# Swaps in a minibinder against an ArsR-type helix-turn-helix protein

The target is an HTH ArsR-type domain-containing protein, and the binder is a helical minibinder of 78 residues.

Target sequence: MTSTDPFAAIADPHRRHLLEELRRAPRTVGELAEGLPISRPAVSQHLKALLDCNLVVVNVAGTRRIYSVNNSGFDRLNLWLDQFWS

Starting binder: SRERRRLVRETLSRLADVVERRGSPERFTEADLERDFPEFYRESRGRELAELLEIIAAALAVSPDFARRFFRKARRAR

Modelled complex:
């Protein structure tokens, strides 16, 4: 199973919004959907894309799924940038 | 291409300088791009380079580890 492209994941403005909100605090799909003019299933699809790229993680507490930023998941972006620094 | 790599490297170095001066990697408007990245703005006909800048700025805002490594590399490249 290969990861999806983190550049494509972050290129989407809705997904950037989600990352910024999750930087402020861990949140559920419902809480994130309150801040966007898109449906809760659409928010869930965006979160799945971020999860598949390892940019977020999910913690399951009972029936709640609580998302947060995966700080180390951004390492691949730095590795890709290495080609331009040398 | 060699010219594109040069533009990307110069843009990344400029971004590092701009963020250090501002104290924050906040969003960049078109006016910001024209003012702070004039060569990038003039030569960026495709949205690919503009999107790269937005992606990197977002990563800087969201991930402290990404930001620390980014600025370390930018300093070494000087």
């Amino acid at each position: 199973m290969t990861s999806t492209d983190p550049f494509a994941a972050i290129a989407d403005p809705h997904r950037r919004h989600l990352l910024e909100e999750l930087r402020r605090a861990p949140r559920t799909v419902g809480e994130l959907a309150e801040g966007l003019p898109i449906s809760r299933p659409a928010v869930s699809q965006h979160l799945k894309a971020l999860l598949d790229c390892n940019l977020v993680v999910v913690n399951v507490a009972g029936t709640r799924r609580i998302y947060s930023v995966n700080n180390s998941g951004f390492d691949r972006l730095n590795l890709w940038l290495d080609q331009f620094w040398s | 291409s060699r010219e594109r790599r040069r533009l990307v490297r110069e843009t990344l170095s400029r971004l590092a300088d701009v963020v250090e001066r501002r104290g924050s990697p906040e969003r960049f408007t078109e006016a910001d791009l024209e003012r702070d990245f004039p060569e990038f703005y003039r030569e960026s006909r495709g949205r690919e380079l503009a999107e790269l800048l937005e992606i990197i700025a977002a990563a800087l805002a969201v991930s402290p580890d990404f930001a620390r490594r980014f600025f370390r590399k930018a300093r070494r490249a000087r």

The site is mostly helical. Target residues F7, I10, A11, F74, L77, W80, L81, F84 and W85 form a nonpolar surface, accompanied by polar R16, N71, N78 and D82. The starting binder meets it mainly through helices 1, 4 and 5.

All structures and outcomes here are model predictions, not experimental results. Each trial alters the template, meaning the best design so far, and its swaps carry forward only if the modelled interface improves.

## Trial 1: R9->Y + V62->D

Binder R9, in helix 1, lies against target F84 and hydrogen-bonds to its backbone. Binder V62, in helix 4, touches target L19, E20, V69 and F74. The modelled interface deteriorates sharply, leaving no reliable placement for the binder. Burying aspartate's charge is a plausible cause, though neither swap is tested alone.

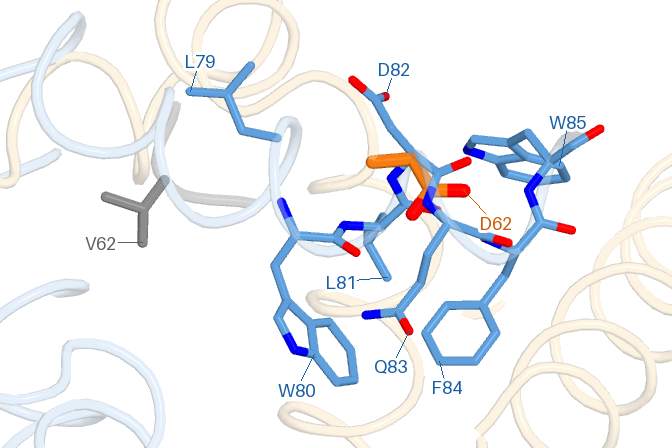
V62->D, overlaid on the earlier pose, with the old side chain gray, the new one orange and target residues L79 through W85 blue. Each close-up shows one of several predicted models, with close polar atoms joined by dashes; the text follows the consensus of the predictions, so the two can differ.

## Trial 2: A61->D

Binder A61, in helix 4, only grazes target R23. With aspartate here, the modelled interface deteriorates greatly. No dependable pose emerges despite the nearby positive charge, and the faint original contact does not explain the loss.

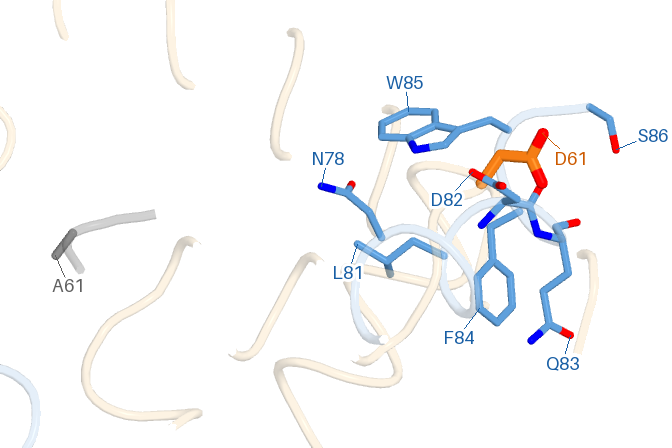
A61->D, overlaid on the earlier pose, with target N78 and L81 through S86.

## Trial 3: F70->Y

In helix 5, binder F70 rests on target L81 and W85. The modelled interface improves, and Y70 joins the template. Tyrosine keeps an aromatic ring against the same partners, so the contacts do not reveal what its hydroxyl adds.

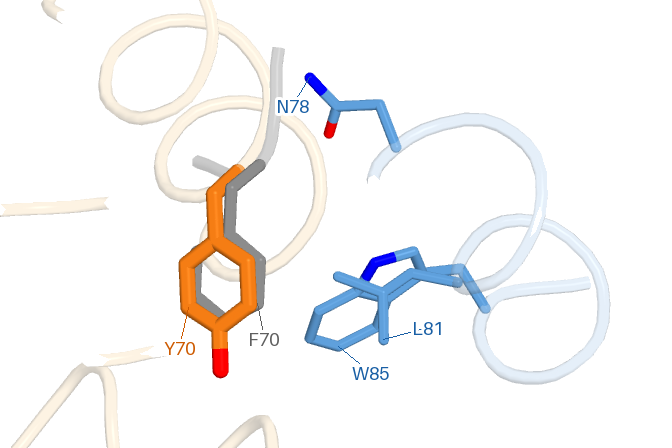
F70->Y with target N78, L81 and W85.

## Trial 4: R27->D

Binder R27 sits in a loop and brushes target E20. Reversing its charge makes the modelled interface deteriorate. D27 has no lasting contact with the target, and a weak attraction to E20 may have become repulsion.

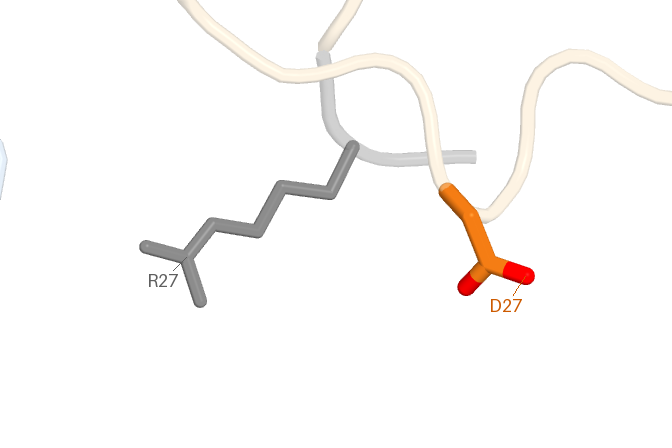
R27->D, with the old binder overlaid on the new pose and no target residue near enough to draw.

## Trial 5: L12->F + D65->E

Binder L12, in helix 1, nestles against target L81, F84 and W85, while binder D65, in helix 5, hydrogen-bonds to target N71. The modelled interface deteriorates markedly. F12 keeps L81 and W85 but loses F84. E65 still touches N71, without the hydrogen bond, and approaches the like charge of target D75. Either change could be responsible.

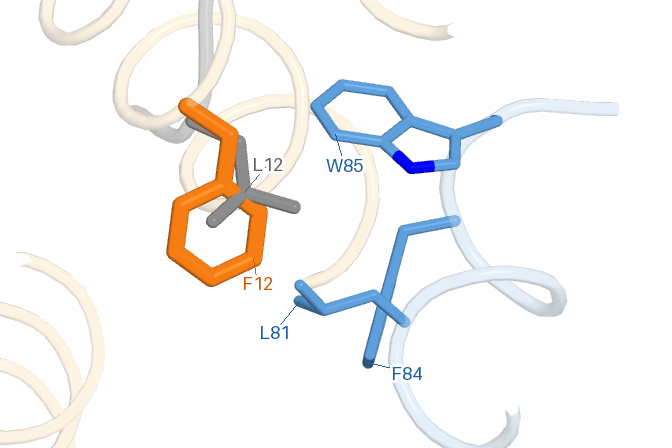
L12->F with target L81, F84 and W85.

## Trial 6: R9->F + D65->E

In the template, binder R9 leans on target F84 and binder D65 bonds to target N71. This pair makes the modelled interface deteriorate severely, with no trustworthy pose. E65 is a suspect because trial 5 shares it, but it is never isolated.

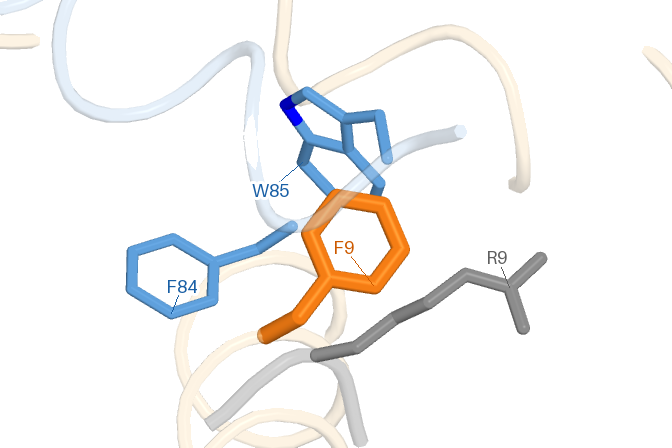
R9->F, overlaid on the earlier pose, with target F84 and W85.

## Trial 7: A59->L + S63->V

Binder A59, in helix 4, and S63, in the following loop, both touch target F74. The serine also hydrogen-bonds to the backbone and side chain of target N71. The modelled interface deteriorates steeply, and the binder's position becomes uncertain. Leucine may crowd F74, and valine lacks serine's hydroxyl, but these effects cannot be separated.

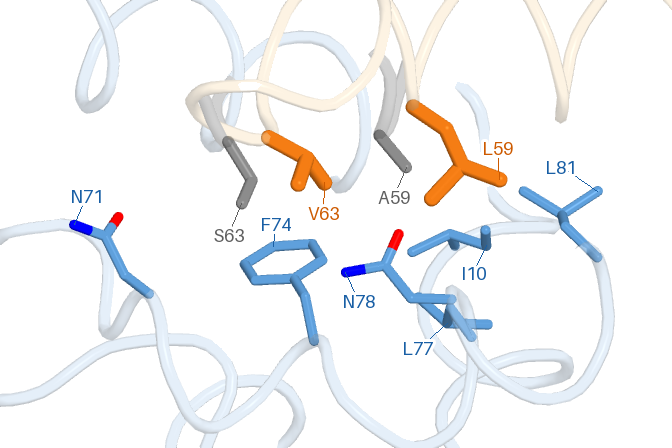
A59->L + S63->V with target residues including N71, F74 and L77.

## Trial 8: Y70->R + K73->T

Along helix 5, binder Y70 covers target L81 and W85, and binder K73 touches W85 while forming a salt bridge with target D82. The modelled interface deteriorates heavily, with no credible pose. Losing the ring, the salt bridge or both probably matters.

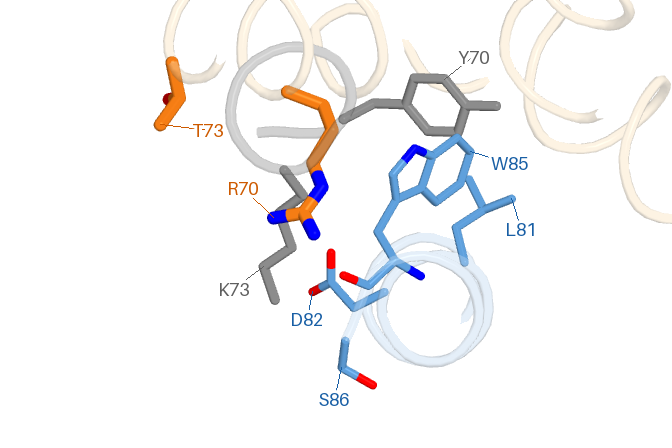
Y70->R + K73->T with target L81, D82, W85 and S86.

## Trial 9: R27->D + I56->V

Binder R27 skims target E20, and binder I56, in helix 4, contacts target L81. Here the modelled interface deteriorates greatly. D27 finds no stable partner and V56 still reaches L81, but the binder shifts. Its L12, E51 and L52 lose target L81, A11 and W80, respectively. Since R27->D alone costs less, shortening residue 56 probably adds to the damage.

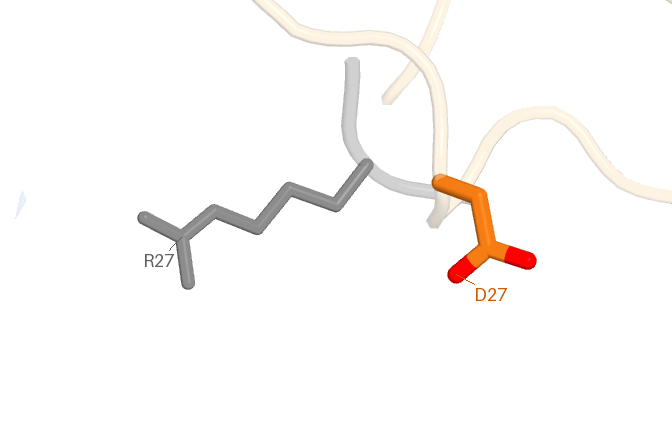
R27->D, with the old binder superimposed on the new pose and no target residue within drawing range.

## Trial 10: I55->V + Y70->F

Binder I55, in helix 4, sits among target F7, I10 and A11, while binder Y70 meets target L81 and W85. The modelled interface improves, so both swaps enter the template. V55 and F70 keep those partners. Binder E51 gains contact with target F7, and the backbone of binder F66 regains a hydrogen bond to target N78.

This design differs from the start only by I55->V, so valine earns the gain over the starting binder, perhaps by letting helix 4 settle more comfortably. Whether restoring F70 helps is unresolved.

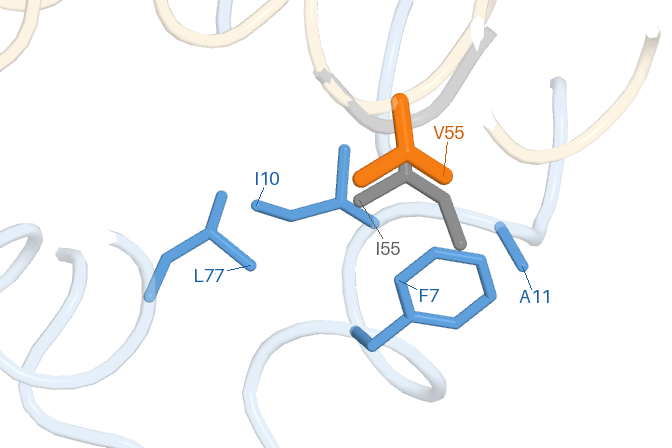
I55->V with target F7, I10, A11 and L77.

## Trial 11: L12->E + E51->D

Binder L12 now touches target L81 and W85, and binder E51, in helix 4, lies along target F7 and A11. The modelled interface deteriorates drastically, and no pose can be trusted. A carboxylate probably suits the nonpolar surroundings of position 12 poorly, although the shorter D51 may contribute.

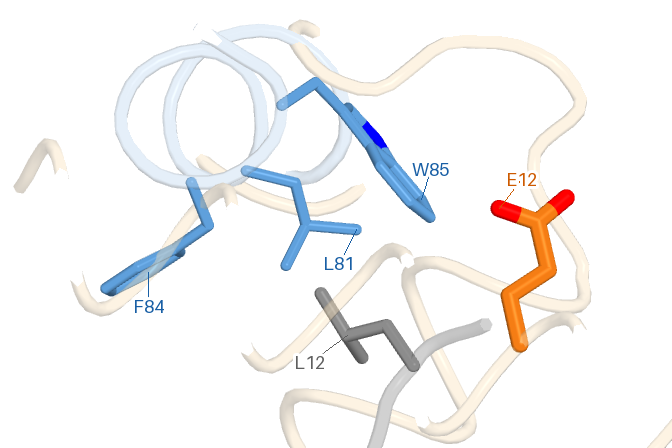
L12->E, overlaid on the earlier pose, with target L81, F84 and W85.

## Trial 12: V8->L + R9->V

In helix 1, binder V8 contacts target F84, and binder R9 spans target F84 and W85. With both replaced, the modelled interface deteriorates sharply. L8 and V9 each touch F84, but position 9 no longer reaches W85. Lost reach or valine's weaker helix preference could matter, as could leucine's shape.

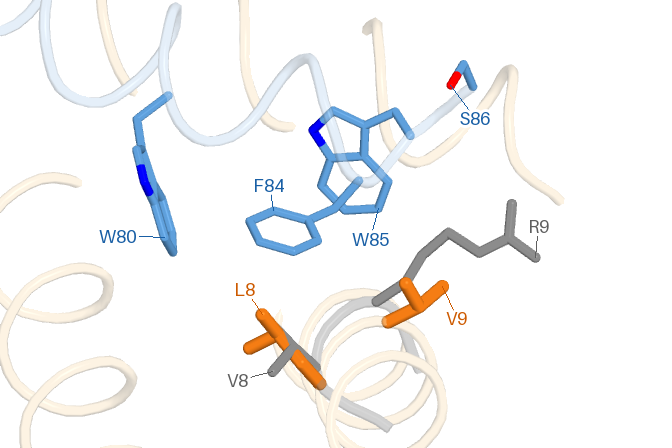
V8->L + R9->V with target W80, F84, W85 and S86.

## Trial 13: V8->I + E51->L

Binder V8 rests on target F84, and binder E51 on target F7 and A11. The modelled interface improves, and the template takes both swaps. I8 and L51 retain the same partners, while binder V55 now also reaches target L77. Leucine plausibly suits this nonpolar patch better than glutamate, and isoleucine offers F84 more surface, but neither can be credited alone.

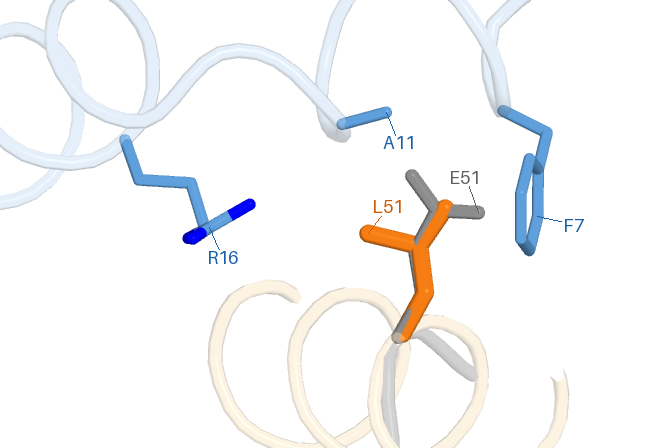
E51->L with target F7, A11 and R16.

## Trial 14: F70->V

The ring of binder F70 lies against target L81 and W85. On swapping it for valine, the modelled interface deteriorates severely. V70 scarcely reaches target N78, L81 and W85. Binder L12 loses target F84, binder L51 loses target F7, and the salt bridge from binder E30 to target R16 disappears. A large ring here seems to seat the wider interface.

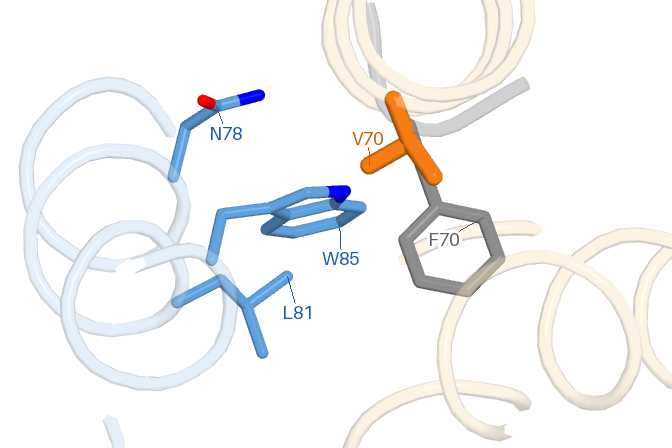
F70->V with target N78, L81 and W85.

## Trial 15: E48->G + A61->R

In helix 4, binder E48 has no persistent target contact, and binder A61 lightly touches target R23. The modelled interface deteriorates. The binder adopts another pose, with a backbone hydrogen bond from G48 to target W85. R61 touches target A11 and makes a backbone hydrogen bond to target R16. These contacts probably reflect the rearrangement and do not identify which swap causes it.

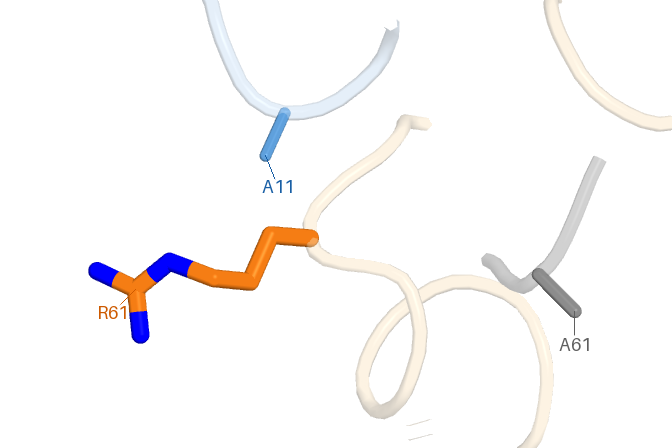
A61->R, with the old binder overlaid on the new pose and target A11 drawn.

## Trial 16: E30->W + V55->L

Binder E30, in helix 2, forms a salt bridge with target R16, and binder V55 fits among target F7, I10, A11 and L77. The modelled interface deteriorates greatly. W30 lies against target R16 and E20 without the charge pairing, and L55 trades target A11 for P6. Binder I56 and A58 lose target L77 and R16, respectively, and binder S63 loses a hydrogen bond to target N71. The missing salt bridge or leucine's different shape may unsettle helix 4.

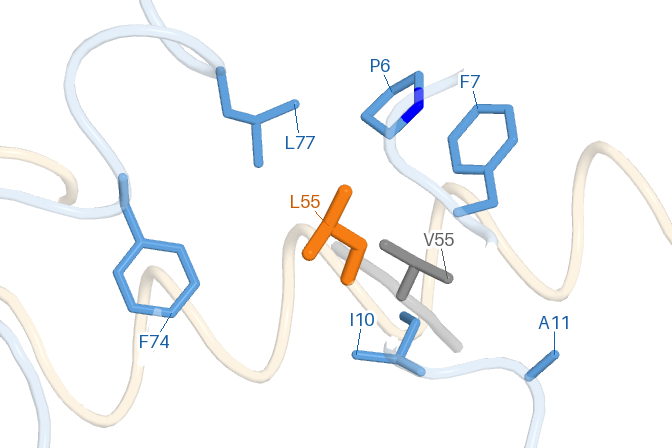
V55->L with target P6, F7, I10, A11, F74 and L77.

## Final design: V8->I + E51->L + I55->V

The best design is the template from trial 13. Its modelled interface is greatly improved over the start and is predicted with confidence.

Final binder: SRERRRLIRETLSRLADVVERRGSPERFTEADLERDFPEFYRESRGRELALLLEVIAAALAVSPDFARRFFRKARRAR

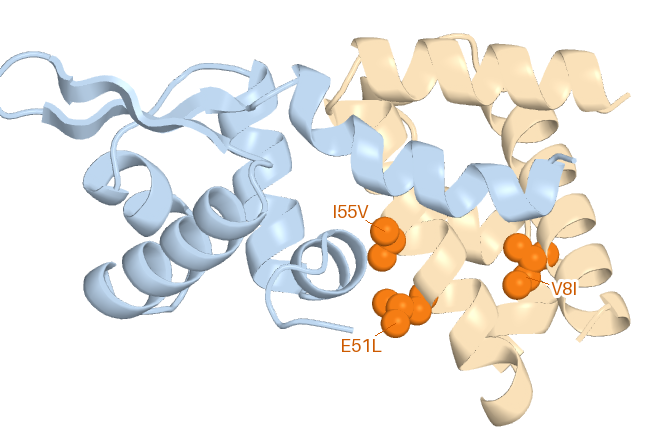
The whole final complex, with the target pale blue, the binder pale orange and side chains that differ from the start as orange spheres.

## What this target wants from a binder

The predictions favor a closely fitted nonpolar face. Against target L81, F84 and W85, they favor an aromatic ring at binder position 70, either phenylalanine or tyrosine, supported in the best design by I8, the long R9 and L12. Around target F7, I10, A11 and L77, they favor compact V55, accompanied by L51, L52 and I56. Small A59, nonpolar V62 and aromatic F66 of the binder cover target F74.

The favored design also keeps specific polar partners. Binder S63 and D65 hydrogen-bond to target N71, binder E30 and E54 pair with target R16, and binder R69 pairs with target D82.

Single swaps argue against valine at binder position 70 and aspartate at 27 or 61. Paired swaps suggest, less firmly, avoiding negative charge at 12 or 62, extra bulk at 12 or 59, leucine at 55, shorter side chains at 9 or 56, and changes that remove the bonds to target N71 or R16.